Substitutions in an antibody Fv against a PadR family regulator

The surface covered by this antibody Fv is a patch of helices, with neighbouring loops and strands, on a PadR family transcriptional regulator from Bacillota. It mixes aromatic and aliphatic side chains with charges of both signs. Nothing here was measured: every structure and every effect on binding was computed.

Target sequence, possibly one domain of the protein: MSTSQMLKGILEGCLLAIISEGEIYGYEMSEKLAKYGFTMASEGSIYPLLIRMQKEGLITSVMKESPSGPKRKYYTLTEKGEEVT

Starting Fv: VH: QVQLQQSGPRLVRPSQTLSLTCAISGDSISSFTVAWSWIRQSPSRGLEWLGRTDVGYSGRNDYAVSVKSRITVNPDTSRNQFTLQLNSVTPEDTALYYCARIGYGDTEDDYPFLDYWGQGTLVTVSS VL: QSALTQPASVSGSPGQSITISCTGTSSDDDDDLLVNWYQQHPDKAPKVLLYETSKRPSGVSSRFSGSKSGNTASLTISGLQAEDQADYHCSSYTLFGQLVFGGGTKLTVL

The predicted pose of the binder on its target:
């Protein structure tokens, strides 16, 4: 297992834990990751992980209206995601 | 219509600071879902991302590892523009410089891409 | 600084289909590769063709399509036209938030 794969697993675990705290969108996730020391994380860097976790059935998302303009994609855990958290 | 207009000097001496400005029209530098970046292009290295600022999103600046010690990207919300400052330049910094917006697609997907680009500024670093 | 590998050049005739590849540099990263594709005509800034590997922004012809297999993404241009002669760049975000570009591919339409 490479260093890159290990960091990816750690970030996935952190993202699942963050999403388990409640419905959340990309900006809020990036802010929480930064507070945990992952200041390099951005929506562009974490989005592939979110897509994979959604394809694996661990999270789901909905588009919601935003007061600031474009809709936001909010993530929540599925039942399967709750089981692995 | 979003447009990015670049300005700044085209000749810079070695060891000096390269400074370019990107003025934004048709959008706000403080737009929540976008970031503002600098990219350069040379025949030897192709396209290289240099850094970004996302004033309206995280408030953080992120820089390419290769230039991190020499670069600053400064937003100016009052003028709706942002600048590139690259210190201690050498002839290897000669390139065509672009500013660009990092945004999202028409369907509001999250994976960001460079959707609007400035016209480009060829900067030569030479004695 | 390029972590993405593209062929230097590709050629095709009008009406044909061609494919341009973009391959990540590490096989240890599985099939999570997502790329954006840009077209650049001479003396012009790049323009986005596809994002997230296969999604098309409004206004981009359906002749441009994208796919991936493993750590290789592909841009396919069908019904090749003279105006497609340009440079094509792929890009991706690294896990550490760096935006990287491939070396670019010059497409010649003969």
């Amino acid at each position: 297992m490479s260093t890159s794969q290990m960091l990816k697993g750690i970030l996935e675990g952190c993202l699942l834990a963050i999403i388990s705290e409640g419905e959340i969108y990309g900006y809020e996730m990036s802010e929480k990751l930064a507070k945990y020391g992952f200041t390099m994380a951005s929506e562009g860097s974490i989005y592939p992980l979110l897509i994979r976790m959604q394809k694996e059935g661990l999270i789901t998302s909905v588009m919601k209206e935003s007061p600031s303009g474009p809709k936001r994609k909010y993530y929540t855990l599925t039942e399967k995601g709750e089981e692995v958290t | 219509q979003v447009q990015l207009q670049q300005s700044g000097p085209r000749l810079v001496r070695p060891s000096q600071t390269l400074s370019l400005t990107c003025a934004i029209s048709g959008d706000s530098i403080s737009s929540f879902t976008v970031a503002w970046s600098w990219i350069r292009q040379s025949p030897s290295r192709g396209l290289e991302w240099l850094g970004r600022t996302d004033v309206g999103y995280s408030g953080r600046n992120d820089y390419a590892v290769s230039v991190k010690s020499r670069i600053t990207v400064n937003p100016d919300t009052s003028r709706n523009q942002f600048t590139l400052q690259l210190n201690s330049v050498t002839p290897e910094d000669t390139a065509l410089y672009y500013c660009a917006r990092i945004g999202y697609g028409d369907t509001e997907d999250d994976y960001p891409f460079l959707d609007y680009w400035g016209q480009g500024t060829l900067v030569t670093v030479s004695s | 600084q390029s972590a993405l590998t593209q062929p230097a050049s590709v050629s095709g005739s009008p009406g044909q289909s061609i494919t341009i590849s973009c391959t990540g540099t590490s096989s240890d990263d599985d099939d999570d590769l997502l790329v954006n594709w840009y077209q650049q005509h001479p003396d012009k800034a790049p323009k986005v063709l596809l994002y997230e590997t296969s999604k098309r922004p409004s206004g981009v012809s359906s002749r441009f399509s994208g796919s991936k297999s493993g750590n290789t993404a592909s841009l396919t241009i069908s019904g090749l036209q003279a105006e497609d002669q340009a440079d094509y760049h792929c890009s991706s975000y690294t896990l550490f938030g760096q935006l990287v570009f491939g070396g670019g591919t010059k497409l010649t339409v003969l």

Numbering runs sequentially along each chain. Antibody residues are marked heavy or light, and all others belong to the target. Each design was built on, and compared with, the best one so far, called the reference.

The predicted outcome for heavy Y111P in CDR-H3, with the starting Fv as the reference, was a loss of binding. The tyrosine had rested against target Tyr47 and Pro48, whereas the proline design could not be placed reliably. Proline removes the aromatic ring and constrains the backbone, and either could have mattered.

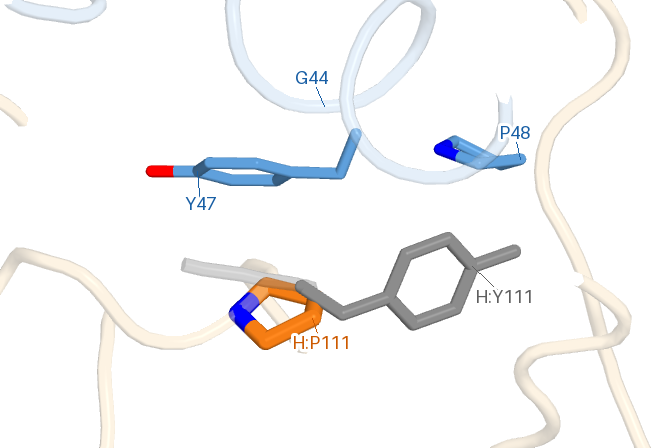
Heavy Y111P is shown with the old side chain gray, the new one orange, and target Gly44, Tyr47 and Pro48 blue. Here and below, any dashes link polar atoms that lie close in one sampled model; the text follows the consensus of the predictions, so the two can differ.

The next substitution was heavy Y111W, and the modelled hold on the target was looser. Tryptophan kept an aromatic ring, yet gave no dependable binding geometry. The site beside Tyr47 and Pro48 seemed to suit the size and shape of tyrosine, which stayed.

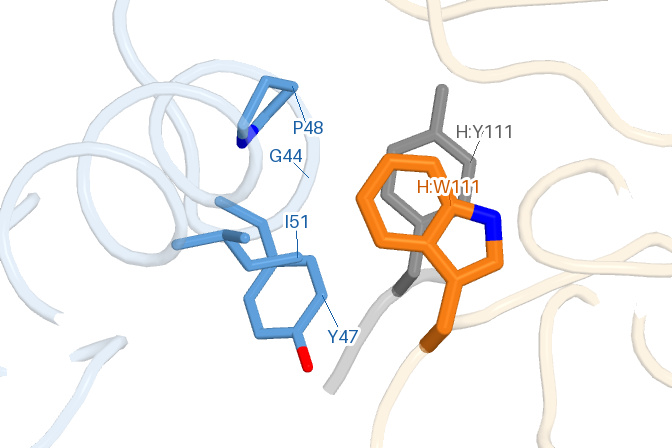
Heavy Y111W is shown with target Gly44, Tyr47, Pro48 and Ile51.

In silico, the affinity of the heavy D110Y design declined relative to the reference. This CDR-H3 aspartate had lain against target Tyr47 and Lys73. The new complex was too uncertain to read, but a bulky ring may have been hard to accommodate there.

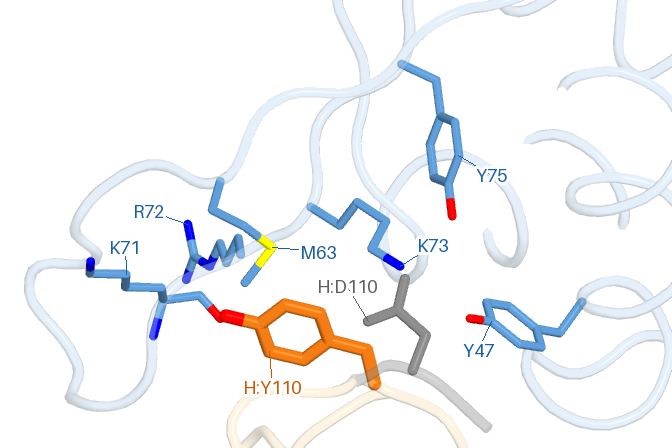
Heavy D110Y is overlaid on the reference pose, near target Tyr47, Lys73 and Tyr75.

Introduced into the reference, light K55L in CDR-L2 produced no net change in predicted binding. The lysine had only grazed target Tyr47, and leucine found no lasting partner, although light Leu95 gained contact with target Leu49. The substitution was not kept.

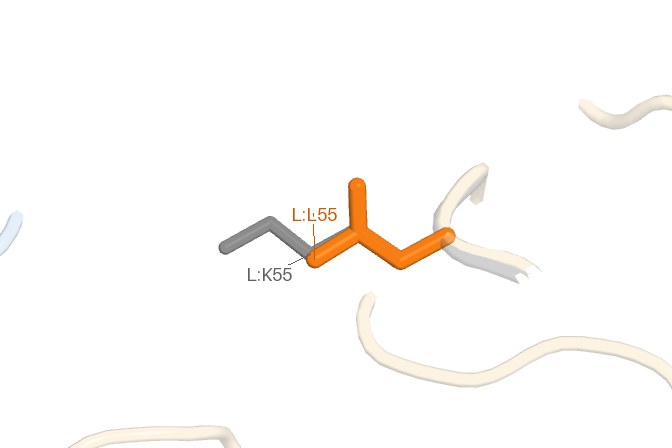
Light K55L is shown with the old binder overlaid on the new pose and no target residue close enough to draw.

For light K55E, the computed verdict was neutral. Glutamate also made no consistent contact. Since neither removing nor reversing the charge mattered, this position probably lay outside the working interface, and lysine remained.

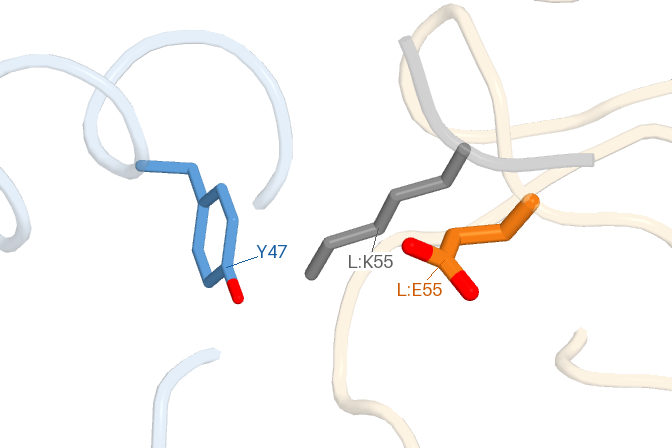
Light K55E is shown with target Tyr47.

With heavy D110G, predicted binding improved. Glycine gave up the aspartate's packing against Tyr47 and Lys73, merely brushing Tyr47, while heavy Phe32 traded contact with target Tyr27 for Ser68. Given the loss with tyrosine, the loop may have benefited from less bulk or more backbone freedom here. This design became the reference.

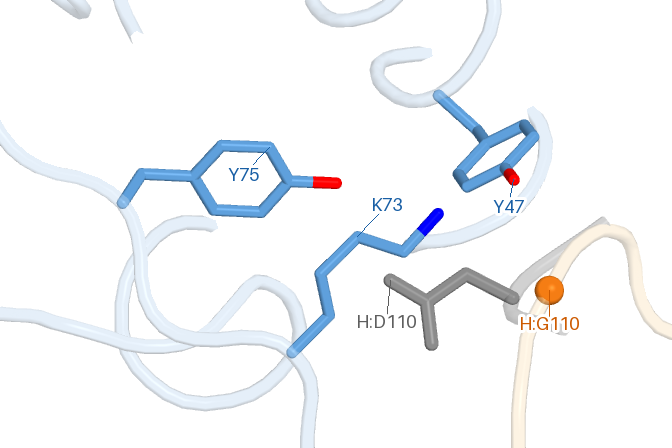
Heavy D110G is shown with target Tyr47, Lys73 and Tyr75.

Against that reference, the modelled outcome for light Y93T in CDR-L3 was a loss. The tyrosine had covered target Gly44, and the threonine design had no trustworthy pose. Glycine leaves a helix surface open for a ring to lie on, and threonine was perhaps too short to reach it.

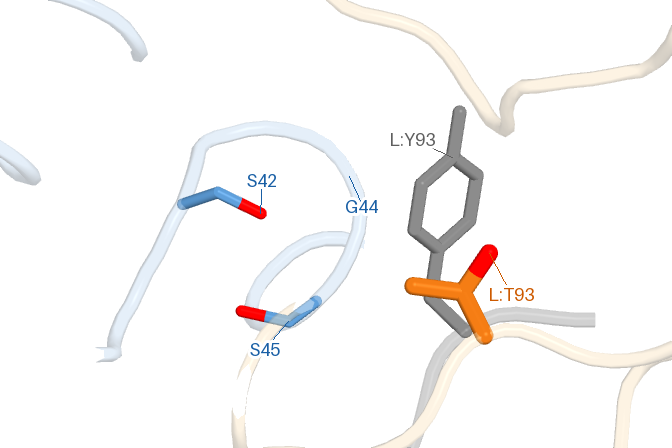
Light Y93T is shown with target Ser42, Gly44 and Ser45.

Light L95Q, also in CDR-L3, made the predicted hold far looser. Leucine had nestled against target Leu7, Lys8 and Leu11, with a backbone hydrogen bond to Ser45. No clear placement emerged with glutamine, whose polar amide was probably a poor match for this largely hydrophobic patch.

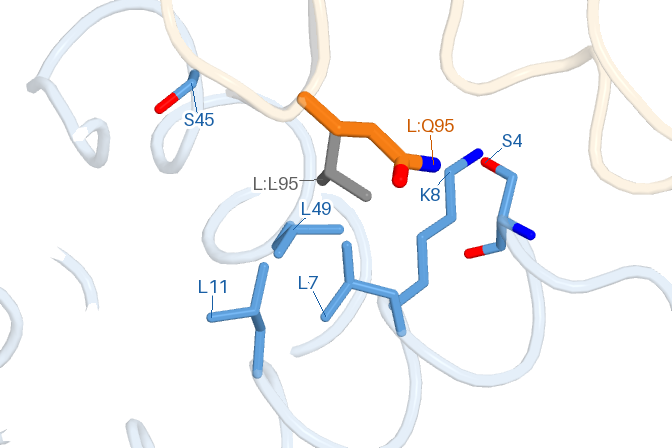
Light L95Q is overlaid on the reference pose, near target Leu7, Lys8, Leu11 and Ser45.

The computed affinity of the heavy F32R design improved over the reference. In CDR-H1, phenylalanine had touched target Ser68 and Arg72, while arginine held no stable contact. Elsewhere, heavy Thr33 now met target Pro70, heavy Thr107 met target Met63 and heavy Glu108 met target Arg72, while heavy Asp54 lost its hydrogen bond to Tyr27. The benefit may therefore have come from the loops settling differently. The substitution was carried forward.

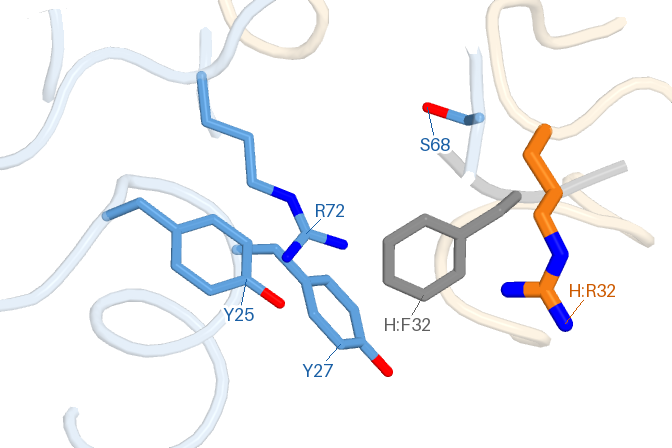
Heavy F32R is shown with target Tyr25, Tyr27, Ser68 and Arg72.

Placed in the new reference, light E52R in CDR-L2 produced a large loss in predicted binding. Glutamate had both leaned on target Tyr47 and hydrogen-bonded to it, and the arginine design could not be positioned with confidence. A carboxylate can accept a hydrogen bond from a tyrosine hydroxyl, a role the longer, positive arginine was unlikely to fill.

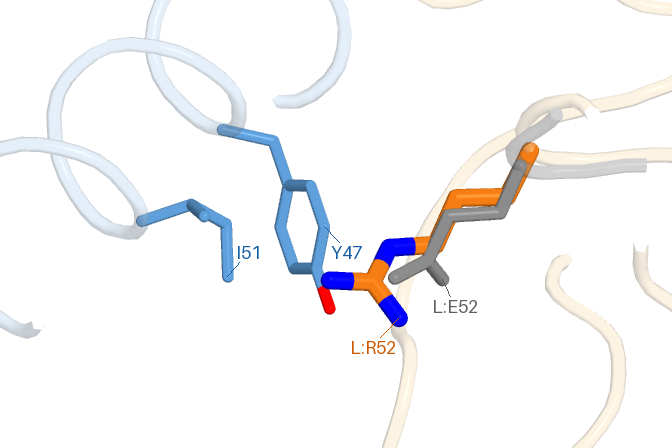
Light E52R is shown with target Tyr47 and Ile51.

For heavy R60I together with heavy D109E, the computed verdict was strongly unfavorable. Heavy Arg60 in CDR-H2 had hydrogen-bonded to the backbone of target Thr39, and heavy Asp109 in CDR-H3 had sat against Gly26 and bonded to its backbone. The altered complex was poorly defined. Isoleucine has no side-chain donor and glutamate reaches farther than aspartate, so either or both could have been responsible.

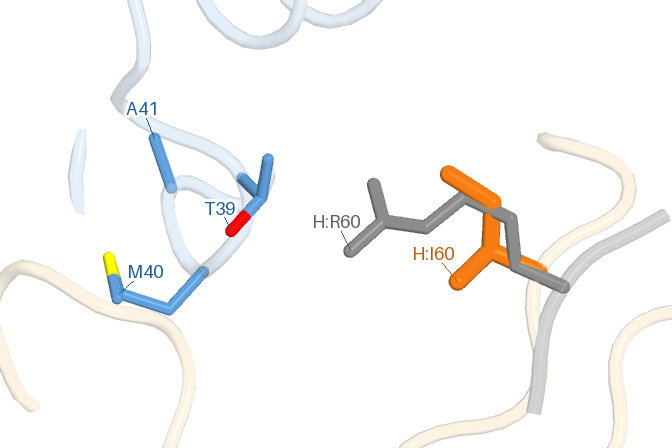
Heavy R60I is overlaid on the reference pose, near target Thr39, Met40 and Ala41.

With heavy Y104R and light T94D, modelled binding improved. In CDR-H3, the tyrosine had scarcely reached target Glu43, whereas arginine lay against it and formed a salt bridge. Light position 94 only skimmed Ser45 before and after, and heavy Arg60 gained a hydrogen bond to the backbone of Ala41. The new charge pair was a plausible cause, but neither substitution was tested alone. Both were kept.

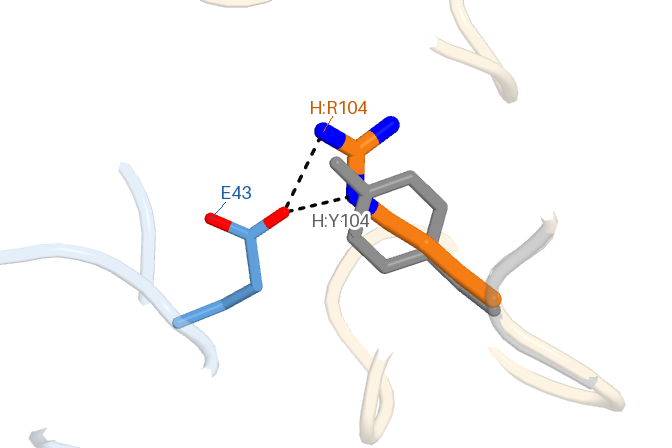
Heavy Y104R is shown with target Glu43.

The predicted outcome for heavy Y57R in CDR-H2 was a gain over the reference. Arginine preserved the packing against target Tyr27 but lost the hydrogen bond to its backbone. Meanwhile heavy Arg60 exchanged its bond to Ala41 for a salt bridge with target Glu31, which may have outweighed the lost bonds. This design became the reference.

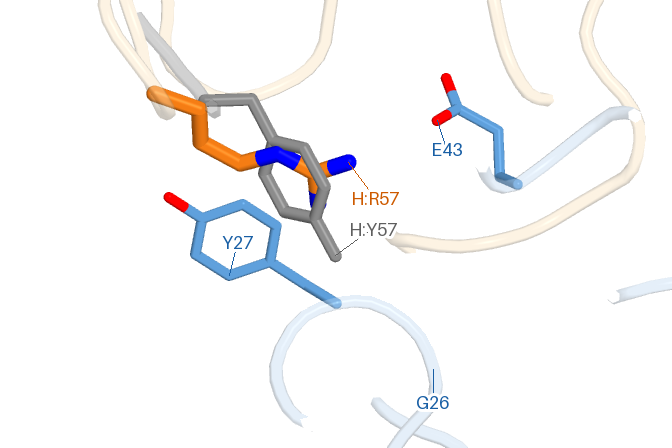
Heavy Y57R is shown with target Gly26, Tyr27 and Glu43.

Heavy T33W in CDR-H1 left the modelled hold looser. Threonine had touched target Pro70, while tryptophan spread across Ser68, Gly69 and Pro70, and heavy Glu108 also reached Pro70. The contacts did not explain the decline, a reminder that covering more surface need not help.

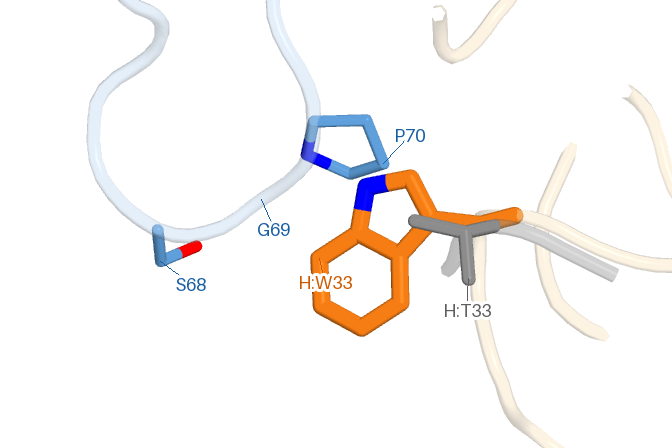
Heavy T33W is shown with target Ser68, Gly69 and Pro70.

In silico, the affinity of the heavy T107I design was on par with the reference. Both side chains at this CDR-H3 position rested on target Met63, suggesting that their shared branched shape sufficed with or without a hydroxyl. Threonine stayed.

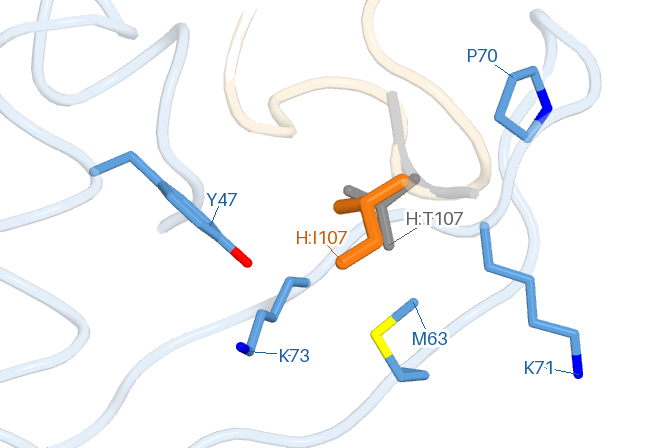
Heavy T107I is shown with target Tyr47, Met63, Pro70, Lys71 and Lys73.

Introduced into the reference, light D32V in CDR-L1 produced no net change in predicted binding. Valine kept the packing against target Arg52 but lost the salt bridges to it and to Lys8. Those bridges may have done little more than repay the cost of drawing charges out of water. Aspartate was retained.

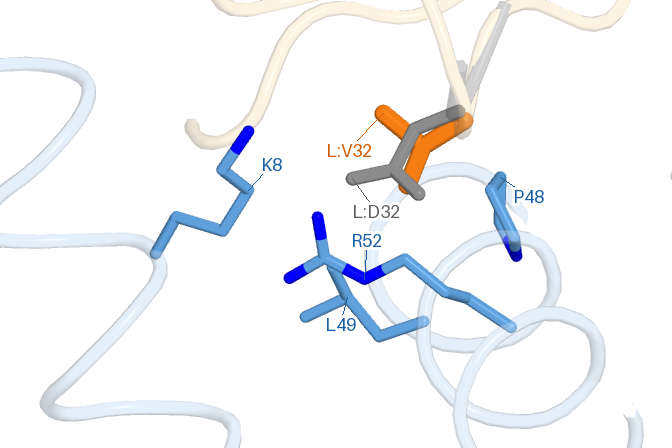
Light D32V is shown with target Lys8, Pro48, Leu49 and Arg52.

The best design overall carried heavy F32R, Y57R, Y104R and D110G with light T94D. It was predicted to bind far better than the starting Fv, and its interface was modelled with confidence.

Final Fv: VH: QVQLQQSGPRLVRPSQTLSLTCAISGDSISSRTVAWSWIRQSPSRGLEWLGRTDVGRSGRNDYAVSVKSRITVNPDTSRNQFTLQLNSVTPEDTALYYCARIGRGDTEDGYPFLDYWGQGTLVTVSS VL: QSALTQPASVSGSPGQSITISCTGTSSDDDDDLLVNWYQQHPDKAPKVLLYETSKRPSGVSSRFSGSKSGNTASLTISGLQAEDQADYHCSSYDLFGQLVFGGGTKLTVL

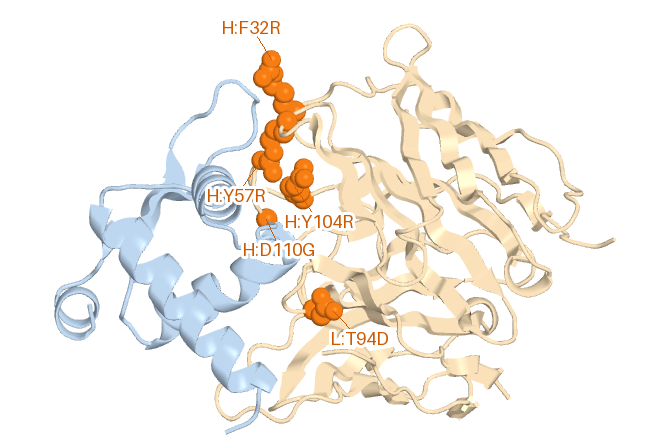
The whole final complex is shown with the target pale blue, the binder pale orange, and side chains that differ from the start as orange spheres.

For this target, the predictions favor tyrosines at heavy 111 and light 93 over the helical surface around Gly44, Tyr47 and Pro48, glutamate at light 52 as a hydrogen-bond partner for Tyr47, and a hydrophobic leucine at light 95 against Leu7 and Lys8. They also favor designs in which heavy Arg60 and heavy Arg104 face the acidic Glu31 and Glu43, and heavy Asp109 lies along Tyr25 to Tyr27, although those positions were varied only in paired substitutions. Arginine is preferred at heavy 57 beside Tyr27, while glycine at heavy 110 and arginine at heavy 32 appear to help indirectly.

Light 55, light 32 and heavy 107 tolerated the replacements tried. The predictions argue against large aromatics at heavy 33 or heavy 110, proline or tryptophan at heavy 111, threonine at light 93, and especially glutamine at light 95, arginine at light 52, or heavy R60I combined with heavy D109E.